# Minibinder variants against the pyocin activator protein PrtN

Target, PrtN: MNDKILINPKTNQEYRDVPPTVAAEYLGVALNYVYEGLKKQTLPIGSAVQSDKGRWSYNIPIDRLKAYASGADISLLTTLLNKLIGSGNTINERTA

Starting minibinder, 83 residues: SVYLSEKAIEVAREVGREVAEELLENGERFDDENEEEEMDKLEYMVYDIGNEELFGDSGPTLTISQVKAMKEIAADEYAKELA

Computed backbone of the complex, before any changes:
Amino acid sequence: MNDKILINPKTNQEYRDVPPTVAAEYLGVALNYVYEGLKKQTLPIGSAVQSDKGRWSYNIPIDRLKAYASGADISLLTTLLNKLIGSGNTINERTA
Amino acid sequence: SVYLSEKAIEVAREVGREVAEELLENGERFDDENEEEEMDKLEYMVYDIGNEELFGDSGPTLTISQVKAMKEIAADEYAKELA
């Protein structure tokens, strides 16, 4: 990850709310992936809100983007938790 | 240096004017407090309107470089409209 991408060139400070173009570049994904992921709520880096006029606006908090990019997310914890306790089926499928 | 068609440039300018007009209709002024939000609107509208106008529903979508270039054009037009 290149954190220099997250610096707003006009203010020389980090974005607080990261533009989708910047987020896509930072993650190394297509721009469409970011927009669709936010609208469908499948990319856990922010949110999309539709206005009364039907236009979309987007919010990508920098801390959520960084956490997602670093791999420090709940998906790994959820996978480990499922493996350790299972769904009950793996551990208890045998009755002897 | 990204290539933009004349239609893409026209879309970018129209977006810039529309966002500026919306700001004025809301009785707001452009300032440091709303700069980020306004620049984000330019990006979102360039992407949404640009894809619709240039490619329609089933064509390709604008790339990062194209949106960045169009956003700069929109920002210039936005500033002119507010002047």

The site on PrtN combined a helical surface, including P20, T21, E25, L31, N32, Y35 and K39, with a strand running from R55 to Y58. The binder faced it mainly through helices 2 and 3. All structures, and all verdicts on whether binding rose, fell or held, were computed rather than measured.

Each round was compared with the parent sequence, meaning the best design up to that point. Residues below belong to the binder unless assigned to the target.

## Round 1: E36→D/E43→K

Compared with the parent sequence, E36→D/E43→K produced much looser predicted binding. On helix 2, E36 had formed a salt bridge with target R16 and a hydrogen bond to the target D17 backbone, while E43 had hydrogen-bonded to the backbone and side chain of target T21. The variant could not be placed reliably. Aspartate has less reach and lysine cannot accept hydrogen bonds, so either swap may have hurt.

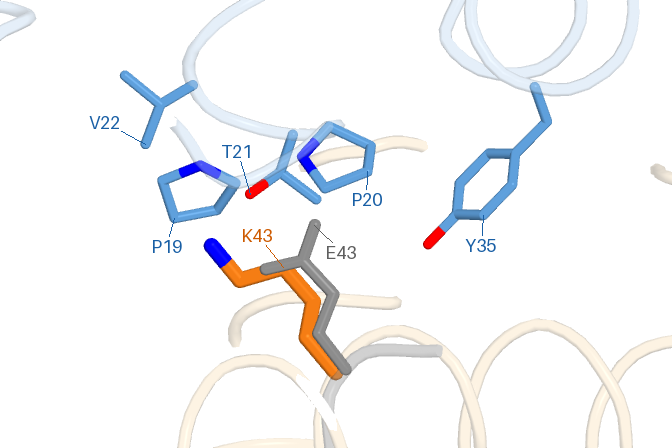
E43→K laid onto the parent pose near target P19, P20, T21, V22 and Y35, with the old side chain gray, the new one orange and target residues blue. Each close-up shows one of several predicted models, with close polar atoms joined by dashes; a bond that most other predictions lack is treated as absent in the text.

## Round 2: E37→D/S65→A

The binder with E37→D/S65→A was a stronger predicted hit than the parent sequence. Neither position 37 on helix 2 nor position 65 on helix 3 touched the target consistently, before or after, so contacts did not explain the gain. Both swaps were carried forward.

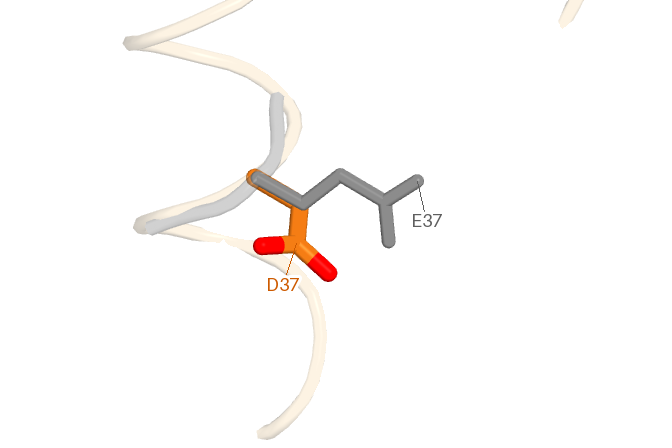
E37→D, with no target residue near enough to draw.

## Round 3: Y44→V/I64→R

After Y44→V/I64→R, the binder was expected to bind far more loosely. Y44 had rested against target P20, S57 and Y58 and hydrogen-bonded to the Y58 backbone. I64, on helix 3, had covered target T21, A24, E25 and L31. No dependable binding mode emerged. A long, charged arginine may have suited that partly nonpolar patch poorly, but the swaps were not tested separately.

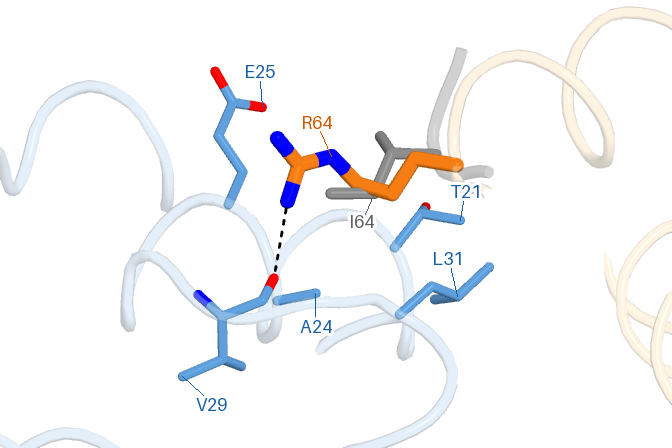
I64→R beside target T21, A24, E25, V29 and L31.

## Round 4: E43→L/Y47→N

E43→L/Y47→N appeared to impair modelled binding severely, leaving the binder's placement uncertain. Leucine could not reproduce the hydrogen bonds from E43 to target T21, and asparagine offered less surface than the Y47 ring, which had lain against target L31 and Y35. Either loss could have contributed.

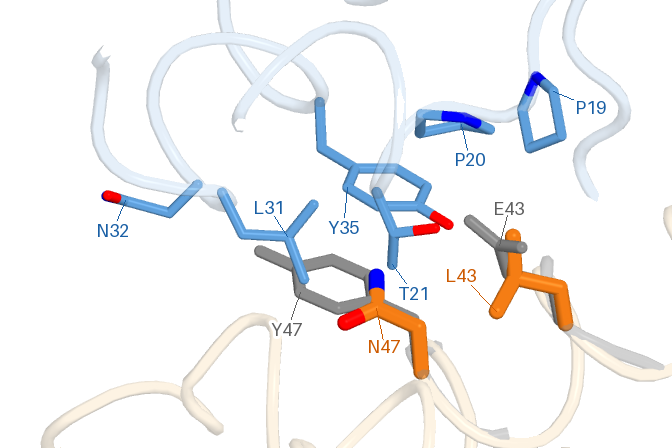
E43→L/Y47→N superimposed on the parent pose, near target T21, L31, N32 and Y35.

## Round 5: Y44→P/Y47→N

For Y44→P/Y47→N, the predicted consequence for complex formation was little or no difference. P44 retained contact only with target Y58, and N47 only with target Y35. K41 came near the like-charged target R55, while a similar pairing of D40 with target D17 disappeared. These contacts did not explain why losing both rings, and putting proline in a helix, was tolerated. The result did cast suspicion on E43→L in round 4. The parent sequence stayed.

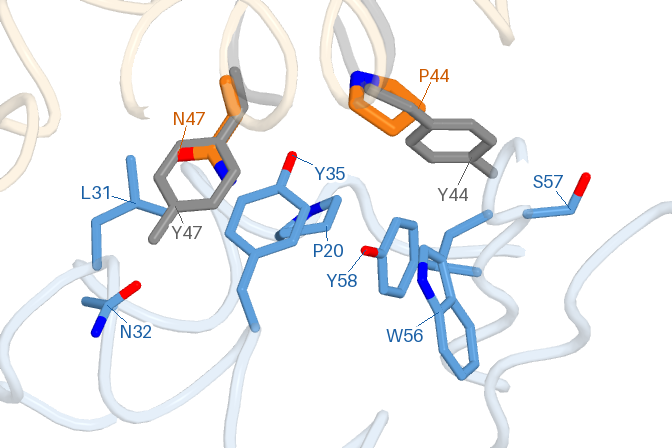
Y44→P/Y47→N among target P20, L31, Y35 and Y58.

## Round 6: E43→I/Y47→F

The binder bearing E43→I/Y47→F fell far short of the parent sequence in the predictions, and its position on the target was unresolved. Phenylalanine preserved the ring that had met target L31 and Y35, whereas isoleucine removed the carboxylate that had held target T21. This again suggested a need for E43, although it was never swapped alone.

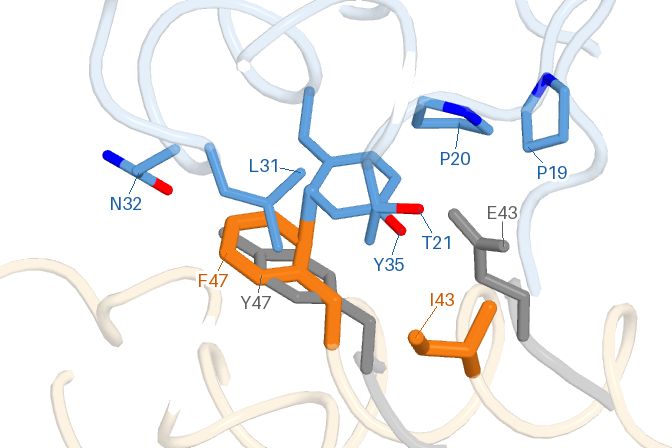
E43→I/Y47→F with target P20, T21, L31, N32 and Y35.

## Round 7: T61→Q/E72→A

Relative to the parent sequence, T61→Q/E72→A gave tighter computed binding. Loop residue T61 had touched target N32, but Q61 made no lasting contact. Instead, neighbouring P60 settled against target N32 and hydrogen-bonded to it through the backbone, and D48 gained contact with target W56. Position 72 on helix 3 had no steady partner either way. A repositioned loop may have helped, though neither swap could be credited alone. Both were kept.

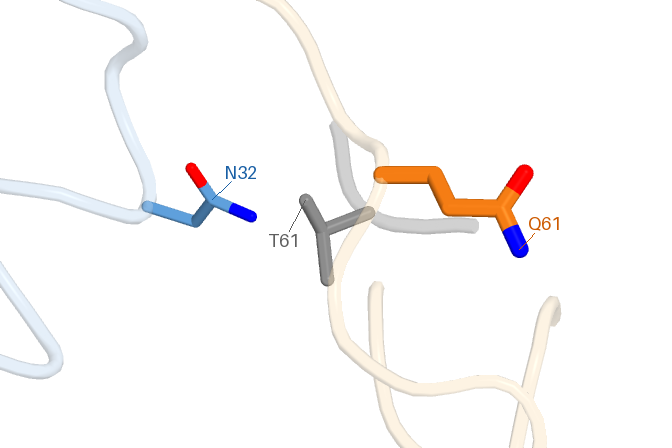
T61→Q near target N32.

## Round 8: Y47→W

The binder with Y47→W was a much weaker predicted hit. Tryptophan met target L31, N32 and Y35 just as tyrosine had, but adjacent D48 lost its salt bridge to target K39, its hydrogen bond to target Y58 and its contact with target W56. The larger ring plausibly displaced this stretch of helix 2.

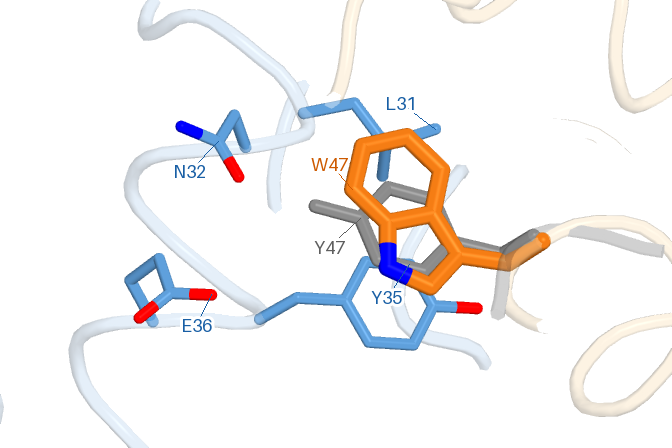
Y47→W alongside target L31, N32, Y35 and E36.

## Round 9: E18→N

After E18→N, the binder was predicted to hold the target far more loosely. E18 had reached from helix 1 to form a salt bridge with target R55. The shorter, neutral asparagine found no stable partner, and D48 lost contact with target W56. A negative charge facing that arginine therefore seemed important.

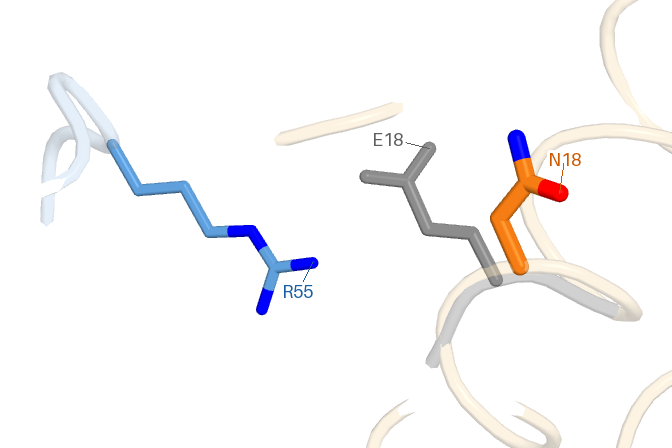
E18→N and target R55.

## Round 10: V67→M/K68→L

V67→M/K68→L appeared to weaken computed binding greatly. On helix 3, methionine kept the valine's contacts with target T21 and L31. L68 leaned on target T21, but the lysine's salt bridge to target E25 was gone, while E43 gained a hydrogen bond to target Y35. The missing charge pair was a plausible cause, although crowding by methionine could not be excluded.

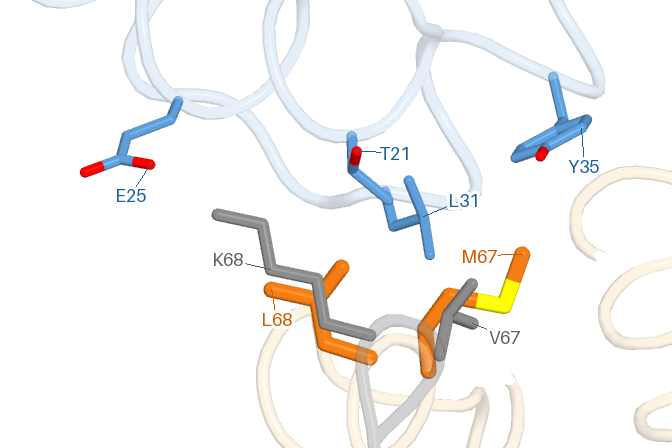
V67→M/K68→L facing target T21, E25, L31 and Y35.

## Round 11: K68→R

K68→R brought a predicted gain in complex formation and joined the parent sequence. Both residues formed a salt bridge with target E25, so the partner had not changed. Arginine's flat guanidinium group may have offered the carboxylate better reach or hydrogen-bond geometry.

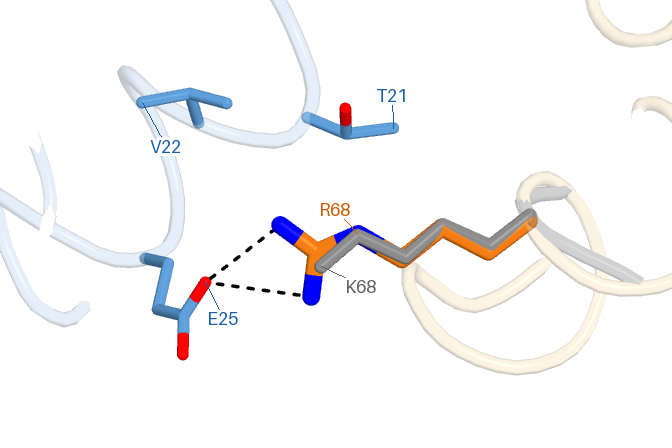
K68→R next to target T21, V22 and E25.

## Round 12: P60→A

The binder bearing P60→A underperformed the parent sequence in predicted binding. Proline had nestled against target N32 and E36, with a backbone hydrogen bond to the former. Alanine kept none of this, although Q61 now touched target N32. The rigid proline ring probably helped shape the loop as well as supplying contact surface.

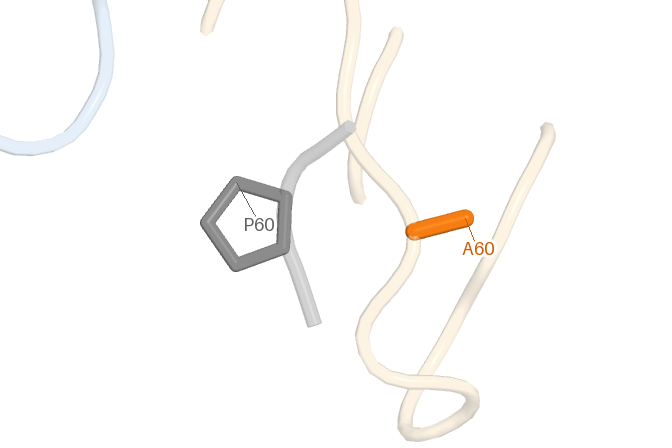
P60→A with the old binder laid onto the new pose and no target residue within drawing range.

## Round 13: Y44→K

Against the parent sequence, Y44→K produced far looser modelled binding. Lysine still touched target Y58 but lost the hydrogen bond to its backbone and the contacts with target P20 and S57. Elsewhere, E36 gained a hydrogen bond to target N8. Proline had shed the same contacts in round 5 without a net penalty, so the trouble may have been the added positive charge, at a site that included target K39 and R55.

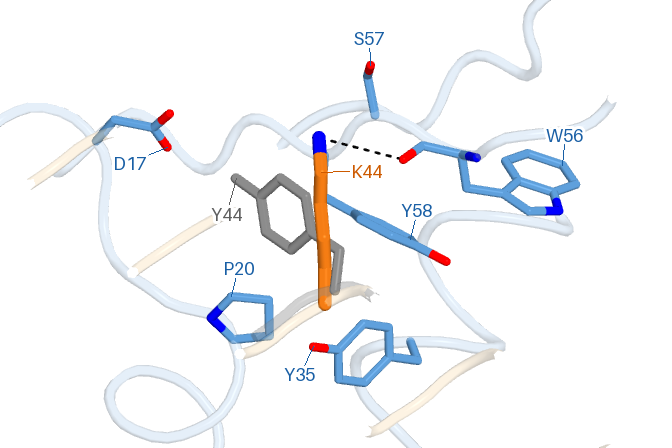
Y44→K amid target D17, P20, Y35, W56, S57 and Y58.

## Round 14: V11→L/D48→E

The binder with V11→L/D48→E was predicted to be a hit comparable to the parent sequence, and was not adopted. Position 11 on helix 1 had no regular target contact in either form. E48 preserved the salt bridge to target K39 and the hydrogen bond to target Y58, suggesting that either acid fitted. P60 lost its hydrogen bond to target N32 and its contact with target E36 at no evident net cost.

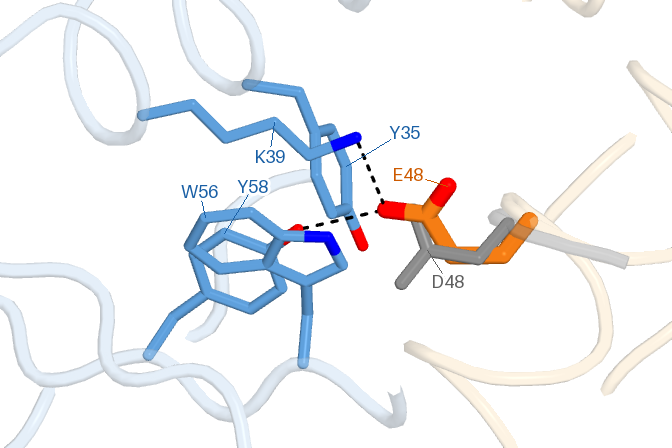
D48→E with target Y35, K39, W56 and Y58.

## Round 15: L62→K

After L62→K, much looser binding was expected. Both side chains only grazed target L31, yet nearby P60 lost its whole hold on target N32 and E36. Leucine may have supported the loop through hydrophobic packing within the binder, a role that lysine would fill poorly.

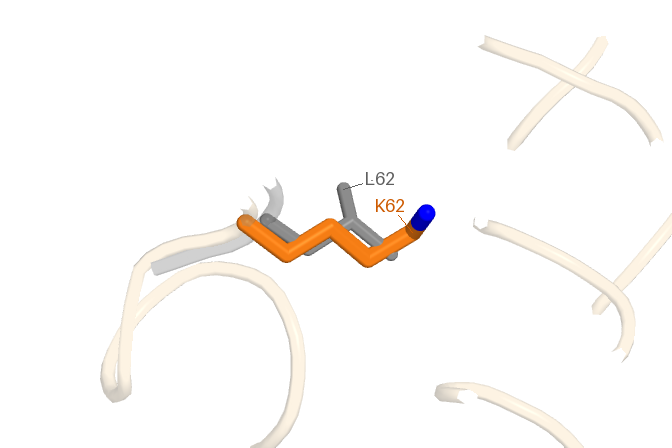
L62→K, with no target residue close enough to appear.

## Round 16: E35→Y/I64→T

E35→Y/I64→T appeared to leave predicted binding about the same, and neither swap was kept. On helix 2, position 35 traded a salt bridge with target K10 for packing against it. The smaller T64 retained only target T21, losing target A24, E25 and L31. New contacts, from E36 to target N8 and from R68 to target T21, may have compensated.

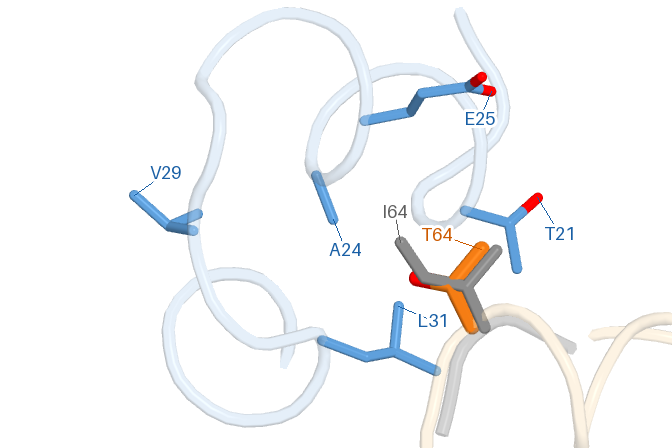
I64→T opposite target T21, A24, E25, V29 and L31.

## The resulting design and the target's preferences

The best design of the series carried E37→D/T61→Q/S65→A/K68→R/E72→A and ranked far above the start in predicted binding, with a confidently modelled interface.

Final sequence: SVYLSEKAIEVAREVGREVAEELLENGERFDDENEEDEMDKLEYMVYDIGNEELFGDSGPQLTIAQVRAMKAIAADEYAKELA

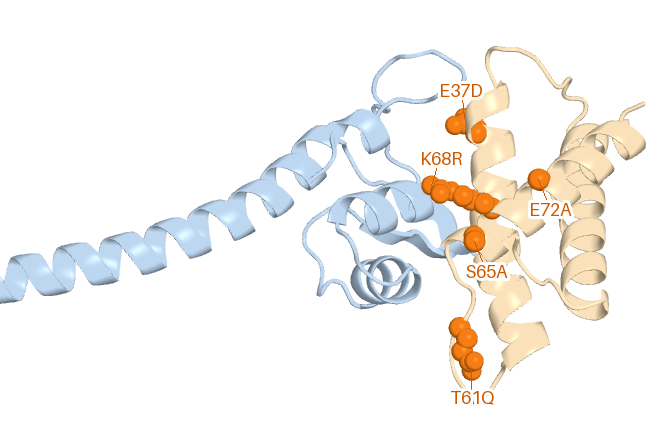
The final complex, with the target pale blue, the binder pale orange and side chains that differ from the start as orange spheres.

The predictions favored complementary charges: glutamate at binder position 18 for target R55, either acid at 48 for target K39, and arginine over lysine at 68 for target E25. They also favored retaining E43 as a hydrogen-bond acceptor for target T21, and P60 with L62 to present the loop to target N32. Y44, Y47, I64 and V67 supplied packing across target P20, T21, L31, Y35 and Y58, although smaller residues at 44, 47 and 64 were tolerated in particular pairs.

They disfavored asparagine at 18, lysine at 44 or 62, tryptophan at 47 and, less sharply, alanine at 60. On the evidence of paired swaps only, they also argued against replacing E43, placing arginine at 64 or removing the positive charge at 68.